# Side-chain preferences at a nanobody interface with an ATP-cone domain

The starting design was a nanobody (VHH) seated against a largely helical, acid-rich surface on the ATP-cone domain of 2-phosphoglycerate kinase from *Methanopyrus kandleri*.

Target sequence: RRIRVKSRHYEMPFSRGVLARSLTAIGVEPHKAYEIALKIKEELQDEGIEEISTDELADIIRTKLEEIDETLAERYELWRRIKKREE

Starting nanobody: AVQLQASGGGFVQPGGSLRLSCAASKFKFSDAAMGWFRQAPGKEREFVSAISSDGDDTYYADSVKGRFTISRDNSKNTVYLQMNSLRAEDTATYYCARPFLPKSRLLGLERAYEVWGQGTQVTVSS

The predicted pose of the binder on its target:
Amino acid sequence: RRIRVKSRHYEMPFSRGVLARSLTAIGVEPHKAYEIALKIKEELQDEGIEEISTDELADIIRTKLEEIDETLAERYELWRRIKKREE
Amino acid sequence: AVQLQASGGGFVQPGGSLRLSCAASKFKFSDAAMGWFRQAPGKEREFVSAISSDGDDTYYADSVKGRFTISRDNSKNTVYLQMNSLRAEDTATYYCARPFLPKSRLLGLERAYEVWGQGTQVTVSS
């Protein structure tokens, strides 16, 4: 069952690889980054969620990063703001 | 690391009241729903109550509805469970928990919860 990630301007499939690479780019250890991405996908599937906004997904990610290291969460938020400007 | 600390348990007579607290650390408390579960000796852990991240939605097991009230104070990173009209069958260890998905739709289900507090004992006895 595929999950769709939507913003105001586009929609794309949820990709564990894309998410994990974003996390490694901000300093998450690669094995941990893939674990986080897999767990998020599994929990969304378990709750029957087929669509999620980019903002909702970002809130989940920020929360998991805060549990690891608040600095990682801050870097993720900065990365997100840069990406939003490029849209 | 996220830590949950439940407190406020104790010994009380039937018909009495207790107020449980669950303090959270190391996360934005206002970003997540929270739940209370309980476990009596020899029984499986069961759902008691849950509250949404903003506090607007509350949920109760049928066995406690009308007697227990869940609330939260996001400025203190704390969730409360006010327990009134206590009965012997309410005797249990009470645990607070935080779901994996901050806005989980499955708040009555133990499997939705990832972070668990140590628990606080409530004993209702004549």
């Amino acid at each position: 069952r595929r999950i769709r990630v939507k913003s105001r301007h586009y929609e794309m499939p949820f990709s564990r690889g894309v998410l994990a690479r974003s996390l490694t780019a901000i300093g998450v250890e690669p094995h941990k980054a893939y674990e986080i991405a897999l767990k998020i996908k599994e929990e969304l599937q378990d709750e029957g969620i087929e669509e999620i906004s980019t903002d909702e997904l970002a809130d989940i990610i920020r929360t998991k990063l805060e549990e690891i290291d608040e600095t990682l969460a801050e870097r993720y938020e900065l990365w997100r703001r840069i990406k939003k400007r490029e849209e | 690391a996220v830590q949950l600390q439940a407190s406020g348990g104790g010994f009380v007579q039937p018909g009495g009241s207790l107020r449980l607290s669950c303090a959270a650390s190391k996360f934005k408390f206002s970003d997540a729903a929270m739940g209370w579960f309980r476990q009596a000796p020899g029984k499986e852990r069961e759902f008691v109550s849950a509250i949404s991240s903003d506090g607007d939605d509350t949920y109760y097991a049928d066995s406690v509805k009308g007697r227990f009230t869940i609330s939260r104070d996001n400025s203190k990173n704390t969730v409360y469970l006010q327990m009134n009209s206590l009965r012997a069958e309410d005797t249990a260890t009470y645990y607070c928990a935080r779901p994996f998905l901050p806005k989980s739709r499955l708040l009555g289900l133990e499997r939705a919860y990832e972070v668990w507090g140590q628990g606080t004992q409530v004993t209702v006895s004549s």

All structures were computed, and every binding outcome was inferred from them rather than measured. Residues were numbered sequentially along each chain, without an antibody scheme.

CDR3 supplied most of the contacts. Its Phe100 and Leu101 lay against the helix bearing target Glu43, while Ser104, Arg105 and Leu106 gathered around target Glu47. Binder Arg98 and Arg111 formed salt bridges with target Glu67 and Asp46, respectively. In CDR1, Lys28 and Asp31 sat near target Arg62, and framework Val2 and CDR3 Glu114 both approached target Glu67. Each candidate was made from, and compared with, the best design so far, termed the template.

## 1. p.Phe100Arg

The CDR3 swap p.Phe100Arg gave a predicted gain and was carried forward. Phenylalanine had rested against target Lys39, Ile40, Glu43 and Lys64. Arginine kept the Glu43 contact, formed salt bridges with target Asp46 and Glu47, and made a backbone hydrogen bond to Lys64. Binder Val2 and Phe27 also gained contact with target Glu66, and binder Lys26 with target Glu70. A long cation probably suited this acidic patch better than an aromatic ring.

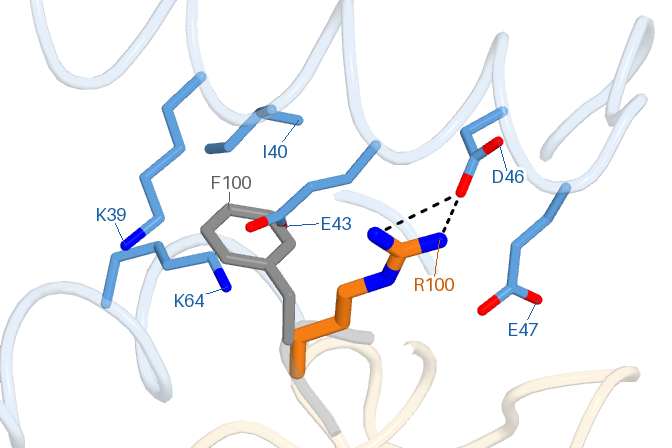
The p.Phe100Arg swap, with the old side chain in gray, the new one in orange, and target residues including Glu43, Asp46 and Glu47 in blue. The close-ups each come from a single predicted structure, whose polar contacts are dashed; the text follows the consensus of the predictions, so the two can differ.

## 2. p.Asp31Arg

With p.Asp31Arg in CDR1, the candidate came out ahead in the prediction and became the template. Aspartate had paired with target Arg62, but lay close to the similarly charged Asp59. Arginine instead bridged to target Asp59 and Glu77. Either relief of repulsion or the new pairings could have contributed.

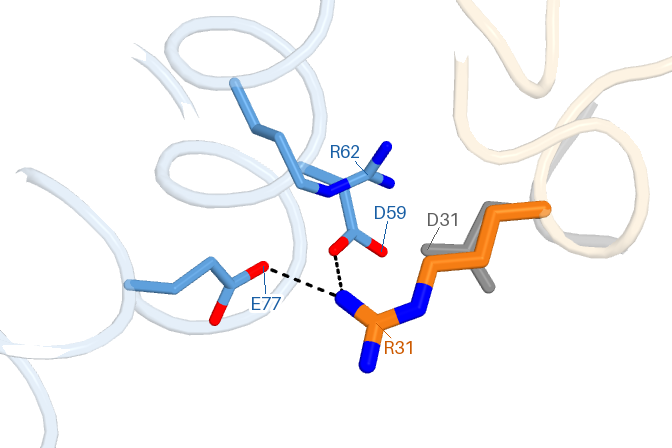
The p.Asp31Arg swap beside target Asp59, Arg62 and Glu77.

## 3. p.Arg100Gln

The swap p.Arg100Gln was expected to reduce affinity sharply, so Arg100 stayed. Glutamine preserved the contact with target Glu43 and the backbone hydrogen bond to Lys64, but lacked the salt bridges to Asp46 and Glu47. Polarity alone apparently could not replace the charge and reach of arginine.

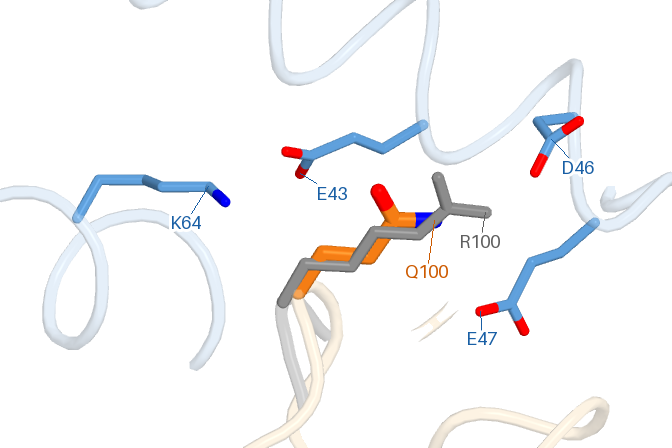
The p.Arg100Gln swap with target Glu43, Asp46, Glu47 and Lys64.

## 4. p.Ser104Glu

A large predicted loss followed p.Ser104Glu in CDR3, and the swap was dropped. Serine had hydrogen-bonded to target Glu47. The candidate could not be placed reliably on the target, leaving its contacts unknown, although a longer, negative side chain would plausibly have repelled that glutamate.

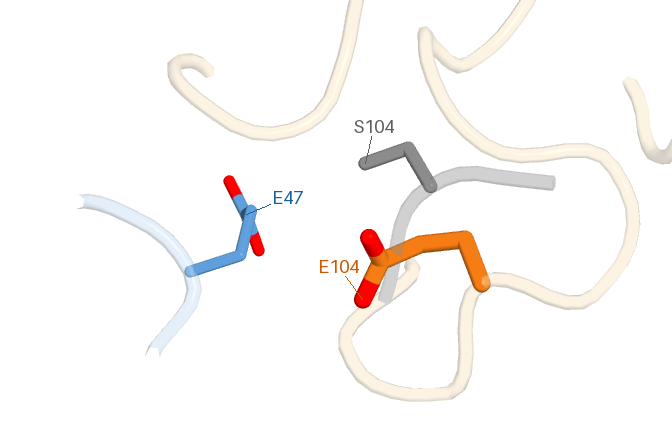
The p.Ser104Glu swap next to target Glu47.

## 5. p.Ala112His

The candidate carrying p.Ala112His in CDR3 came out far behind in the prediction and was set aside. Alanine had only grazed target Glu47, and histidine yielded no dependable binding geometry. So slight a contact did not explain the loss; the ring may have crowded the interface or disturbed the loop.

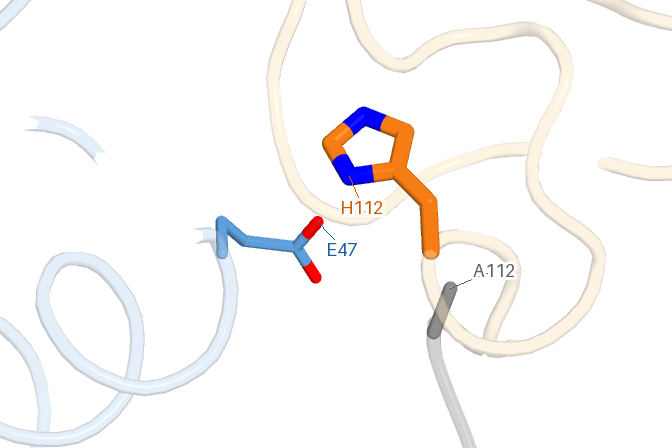
The p.Ala112His swap and target Glu47.

## 6. p.Glu114Phe

Introducing p.Glu114Phe in CDR3 produced a large predicted loss, leaving the template unchanged. Glutamate had occupied a site of mixed charge, bridging to target Lys39 and Lys64 while lying near Glu43 and Glu67. With phenylalanine, the modelled arrangement was uncertain. A bulky hydrophobic group was probably ill suited to these polar surroundings.

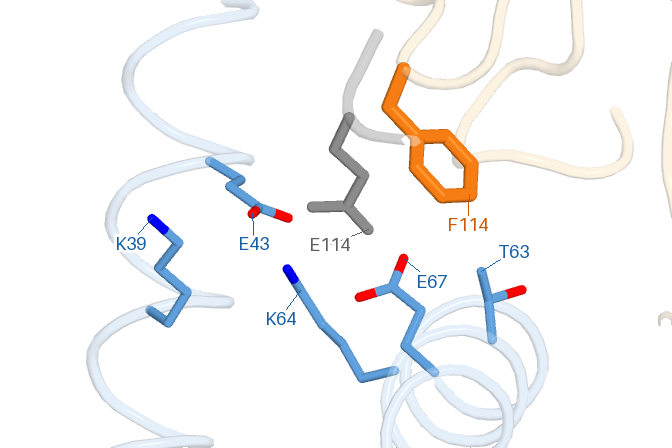
The p.Glu114Phe swap among target Lys39, Glu43, Thr63, Lys64 and Glu67.

## 7. p.Arg31Thr

Predicted affinity was essentially unchanged by p.Arg31Thr, and the template kept arginine. Threonine exchanged the salt bridges with target Asp59 and Glu77 for a hydrogen bond to target Arg62. Since a neutral residue served about as well, the earlier gain here probably owed more to removing aspartate than to adding a positive charge.

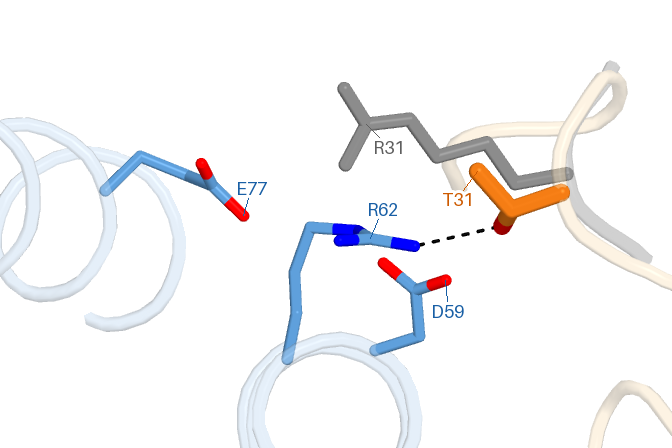
The p.Arg31Thr swap with target Asp59, Arg62 and Glu77.

## 8. p.Lys26Gly

The CDR1 swap p.Lys26Gly was expected to reduce affinity and was not retained. Both residues made only marginal contact with target Glu66 and Glu70, so local contacts offered little explanation. However, binder Arg100 lost its salt bridge to target Glu47, suggesting that a more flexible CDR1 may have altered how the nanobody sat.

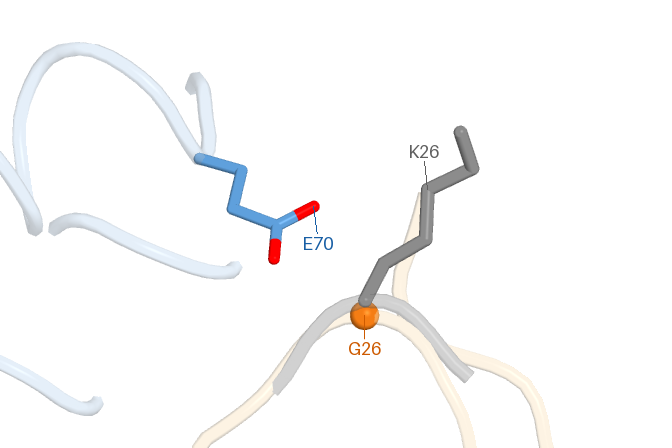
The p.Lys26Gly swap near target Glu70.

## 9. p.Glu114His

With p.Glu114His, the candidate came out behind in the prediction, and the template stood. Histidine hydrogen-bonded to target Glu67 but gave up the salt bridges to Lys39 and Lys64. Binder Arg100 also lost its links to target Glu47 and Lys64, and binder Pro102 its contact with target Asp59. Accommodating the ring may have displaced other parts of CDR3.

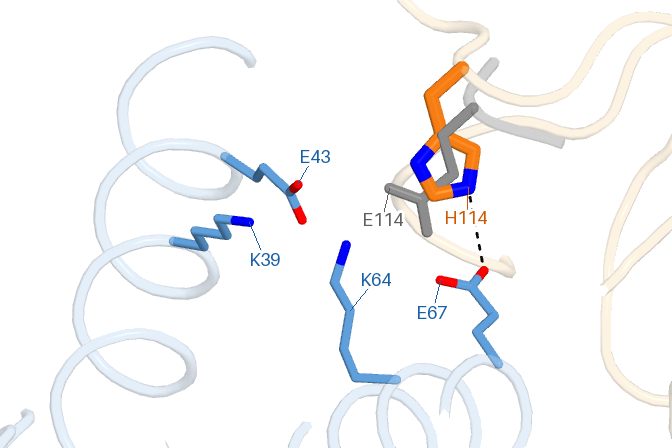
The p.Glu114His swap amid target Lys39, Glu43, Lys64 and Glu67.

## 10. p.Glu114Ser

The swap p.Glu114Ser was expected to enhance affinity, and it joined Arg31 and Arg100 in the template. Serine gave up the bridges to the target lysines, removed a negative charge near target Glu43 and Glu67, and hydrogen-bonded to the latter. Binder Val2 and Arg98 gained hydrogen bonds to the backbones of target Glu66 and Thr63, respectively, although binder Arg100 lost its backbone bond to target Lys64. Histidine had also bonded to Glu67, so the small size of serine was the likely advantage.

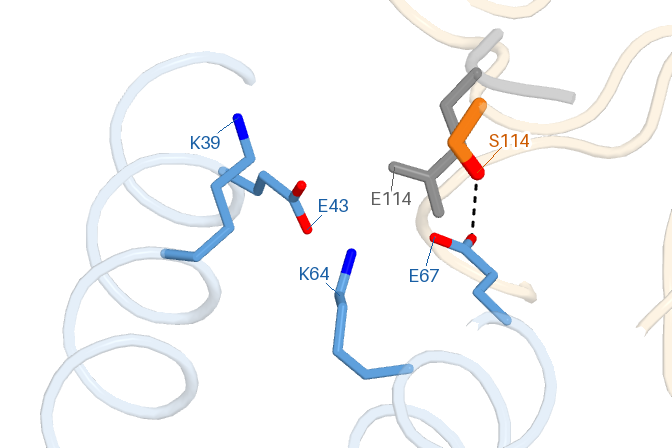
The p.Glu114Ser swap with target Lys39, Glu43, Lys64 and Glu67.

## 11. p.Lys28Asn

A predicted loss accompanied p.Lys28Asn in CDR1, so lysine was kept. It had lain against target Arg62 and made a backbone hydrogen bond to Glu66, whereas asparagine merely brushed Glu66. Binder Arg31 also stopped resting against target Arg62. The long lysine chain seemed to provide useful contact despite the neighbouring positive charge.

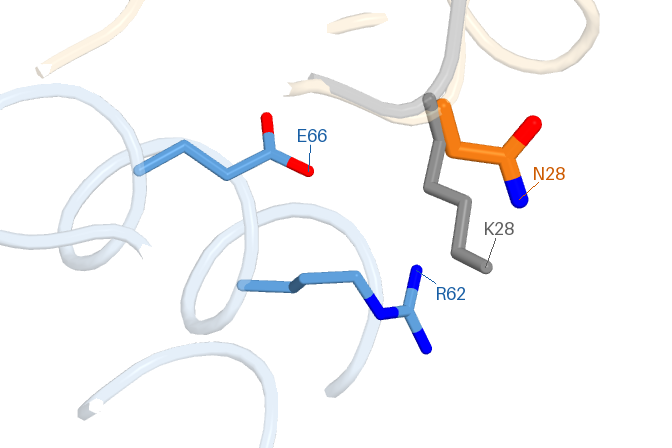
The p.Lys28Asn swap beside target Arg62 and Glu66.

## 12. p.Arg100Asn

The p.Arg100Asn candidate came out behind in the prediction and was discarded. Asparagine still touched target Glu43 but could not form the salt bridges to Asp46 and Glu47. Binder Leu101 and Arg105 also lost contact with target Leu44 and Ile49, respectively. As with glutamine, a neutral amide appeared a poor substitute for arginine.

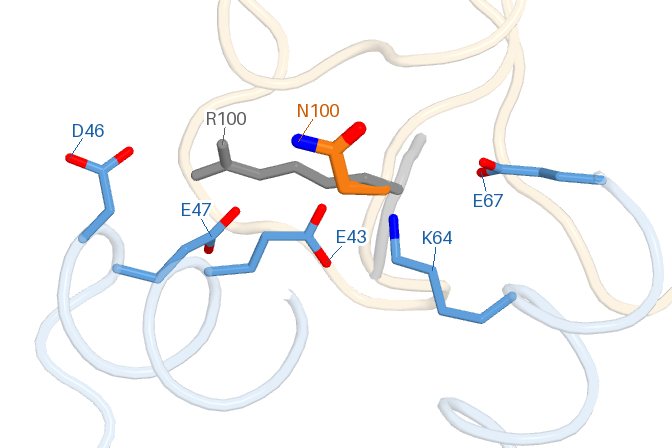
The p.Arg100Asn swap with target residues including Glu43, Asp46 and Glu47.

## 13. p.Ser114Lys

For p.Ser114Lys the predicted loss was large, and serine remained. Lysine replaced the hydrogen bond to target Glu67 with a salt bridge, but brought its charge close to target Lys64. Binder Val2 lost its hold on target Glu66, as did binder Lys26 on target Glu70. Repulsion and added bulk probably outweighed the new pairing.

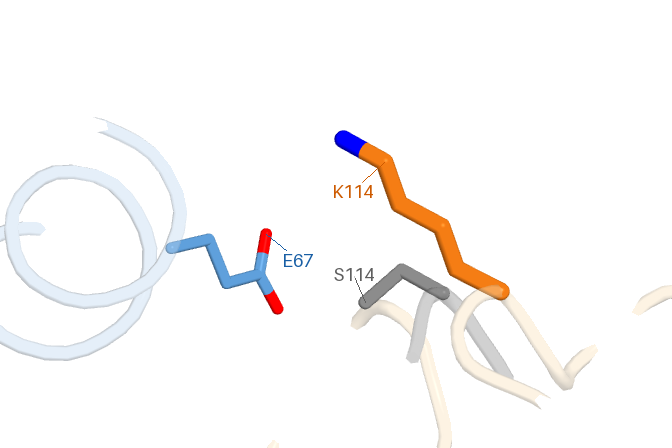
The p.Ser114Lys swap next to target Glu67.

## 14. p.Pro102Leu

The CDR3 swap p.Pro102Leu was expected to reduce affinity greatly and was not adopted. Proline had nestled against target Asp59, Ile60 and Thr63, while the leucine candidate had no trustworthy placement. The compact ring may have both fitted this helical surface and held the loop in shape.

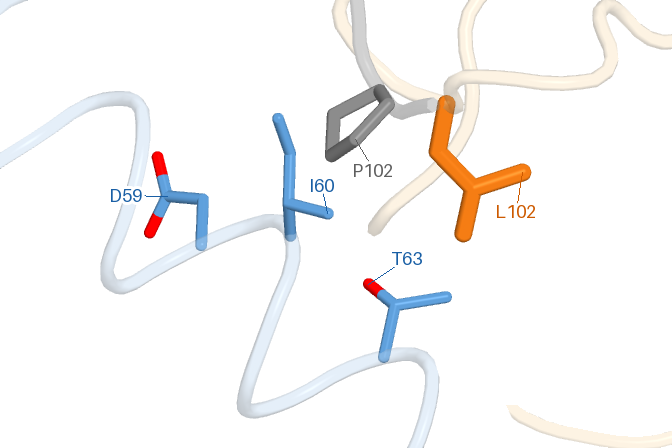
The p.Pro102Leu swap with target Asp59, Ile60 and Thr63.

## 15. p.Lys26Gly

Repeated on the template containing Ser114, p.Lys26Gly came out far behind in the prediction, and lysine again stayed. Here lysine had rested against target Glu70, which glycine scarcely reached. Binder Val2 lost its backbone hydrogen bond with target Glu66, and binder Arg100 its bridges to target Asp46 and Glu47. The heavier penalty suggested that this template depended more on Lys26 for its overall seating.

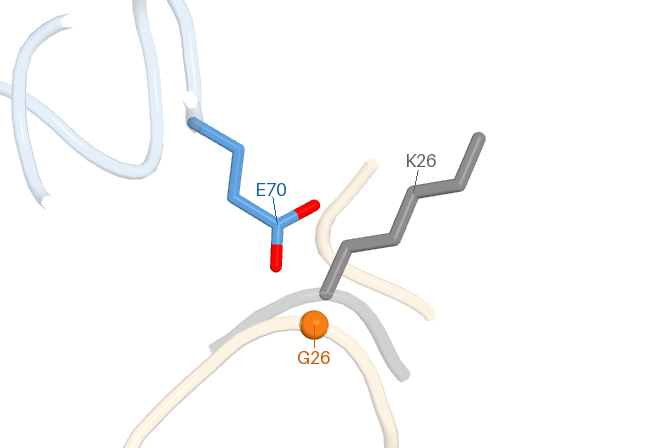
The p.Lys26Gly swap alongside target Glu70.

## 16. p.Phe27Asn

With p.Phe27Asn in CDR1, the candidate finished about level in the prediction, and the template was retained. Phenylalanine had touched target Glu66, whereas asparagine made no consistent contact. Binder Lys28 lost its interactions with target Arg62 and Glu66, and binder Arg31 no longer lay against Arg62. The contacts did not explain why these losses were tolerated.

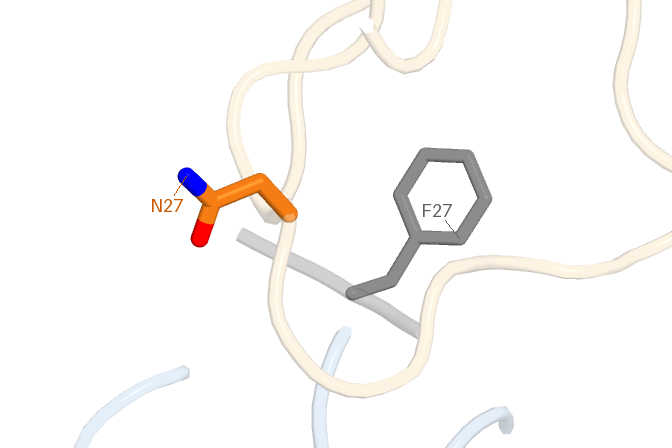
The p.Phe27Asn swap, with the old binder laid onto the new pose and no target residue close enough to be drawn.

## The resulting design and the preferences of the target

The best design combined p.Asp31Arg/p.Phe100Arg/p.Glu114Ser and came out far ahead of the starting nanobody in the prediction, with a confidently modelled interface.

Final nanobody: AVQLQASGGGFVQPGGSLRLSCAASKFKFSRAAMGWFRQAPGKEREFVSAISSDGDDTYYADSVKGRFTISRDNSKNTVYLQMNSLRAEDTATYYCARPRLPKSRLLGLERAYSVWGQGTQVTVSS

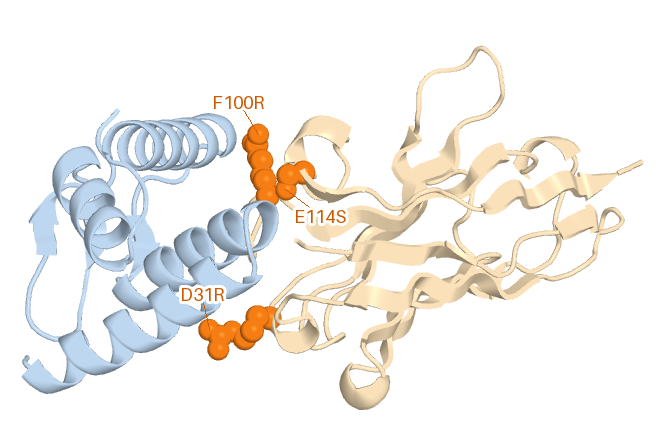
The whole final complex, with the target in pale blue, the binder in pale orange, and side chains differing from the start as orange spheres.

The predictions favored a CDR3 that met the target's acids with arginines: Arg100 at Asp46 and Glu47, supported by the unvaried Arg111 at Asp46 and Arg98 at Glu66 and Glu67. Binder Leu101 and Pro102 supplied nonpolar contact with the helices, while small hydroxyl side chains suited positions 104 and 114, facing target Glu47 and Glu67. In CDR1, lysines were preferred at 26 and 28, position 31 accepted arginine or threonine, and position 27 tolerated asparagine.

The predictions disfavored acidic residues at binder positions 31, 104 and 114, phenylalanine or neutral amides at 100, glycine at 26 and asparagine at 28. They also went against the larger side chains tried at 102, 112 and 114, even where one offered a new salt bridge.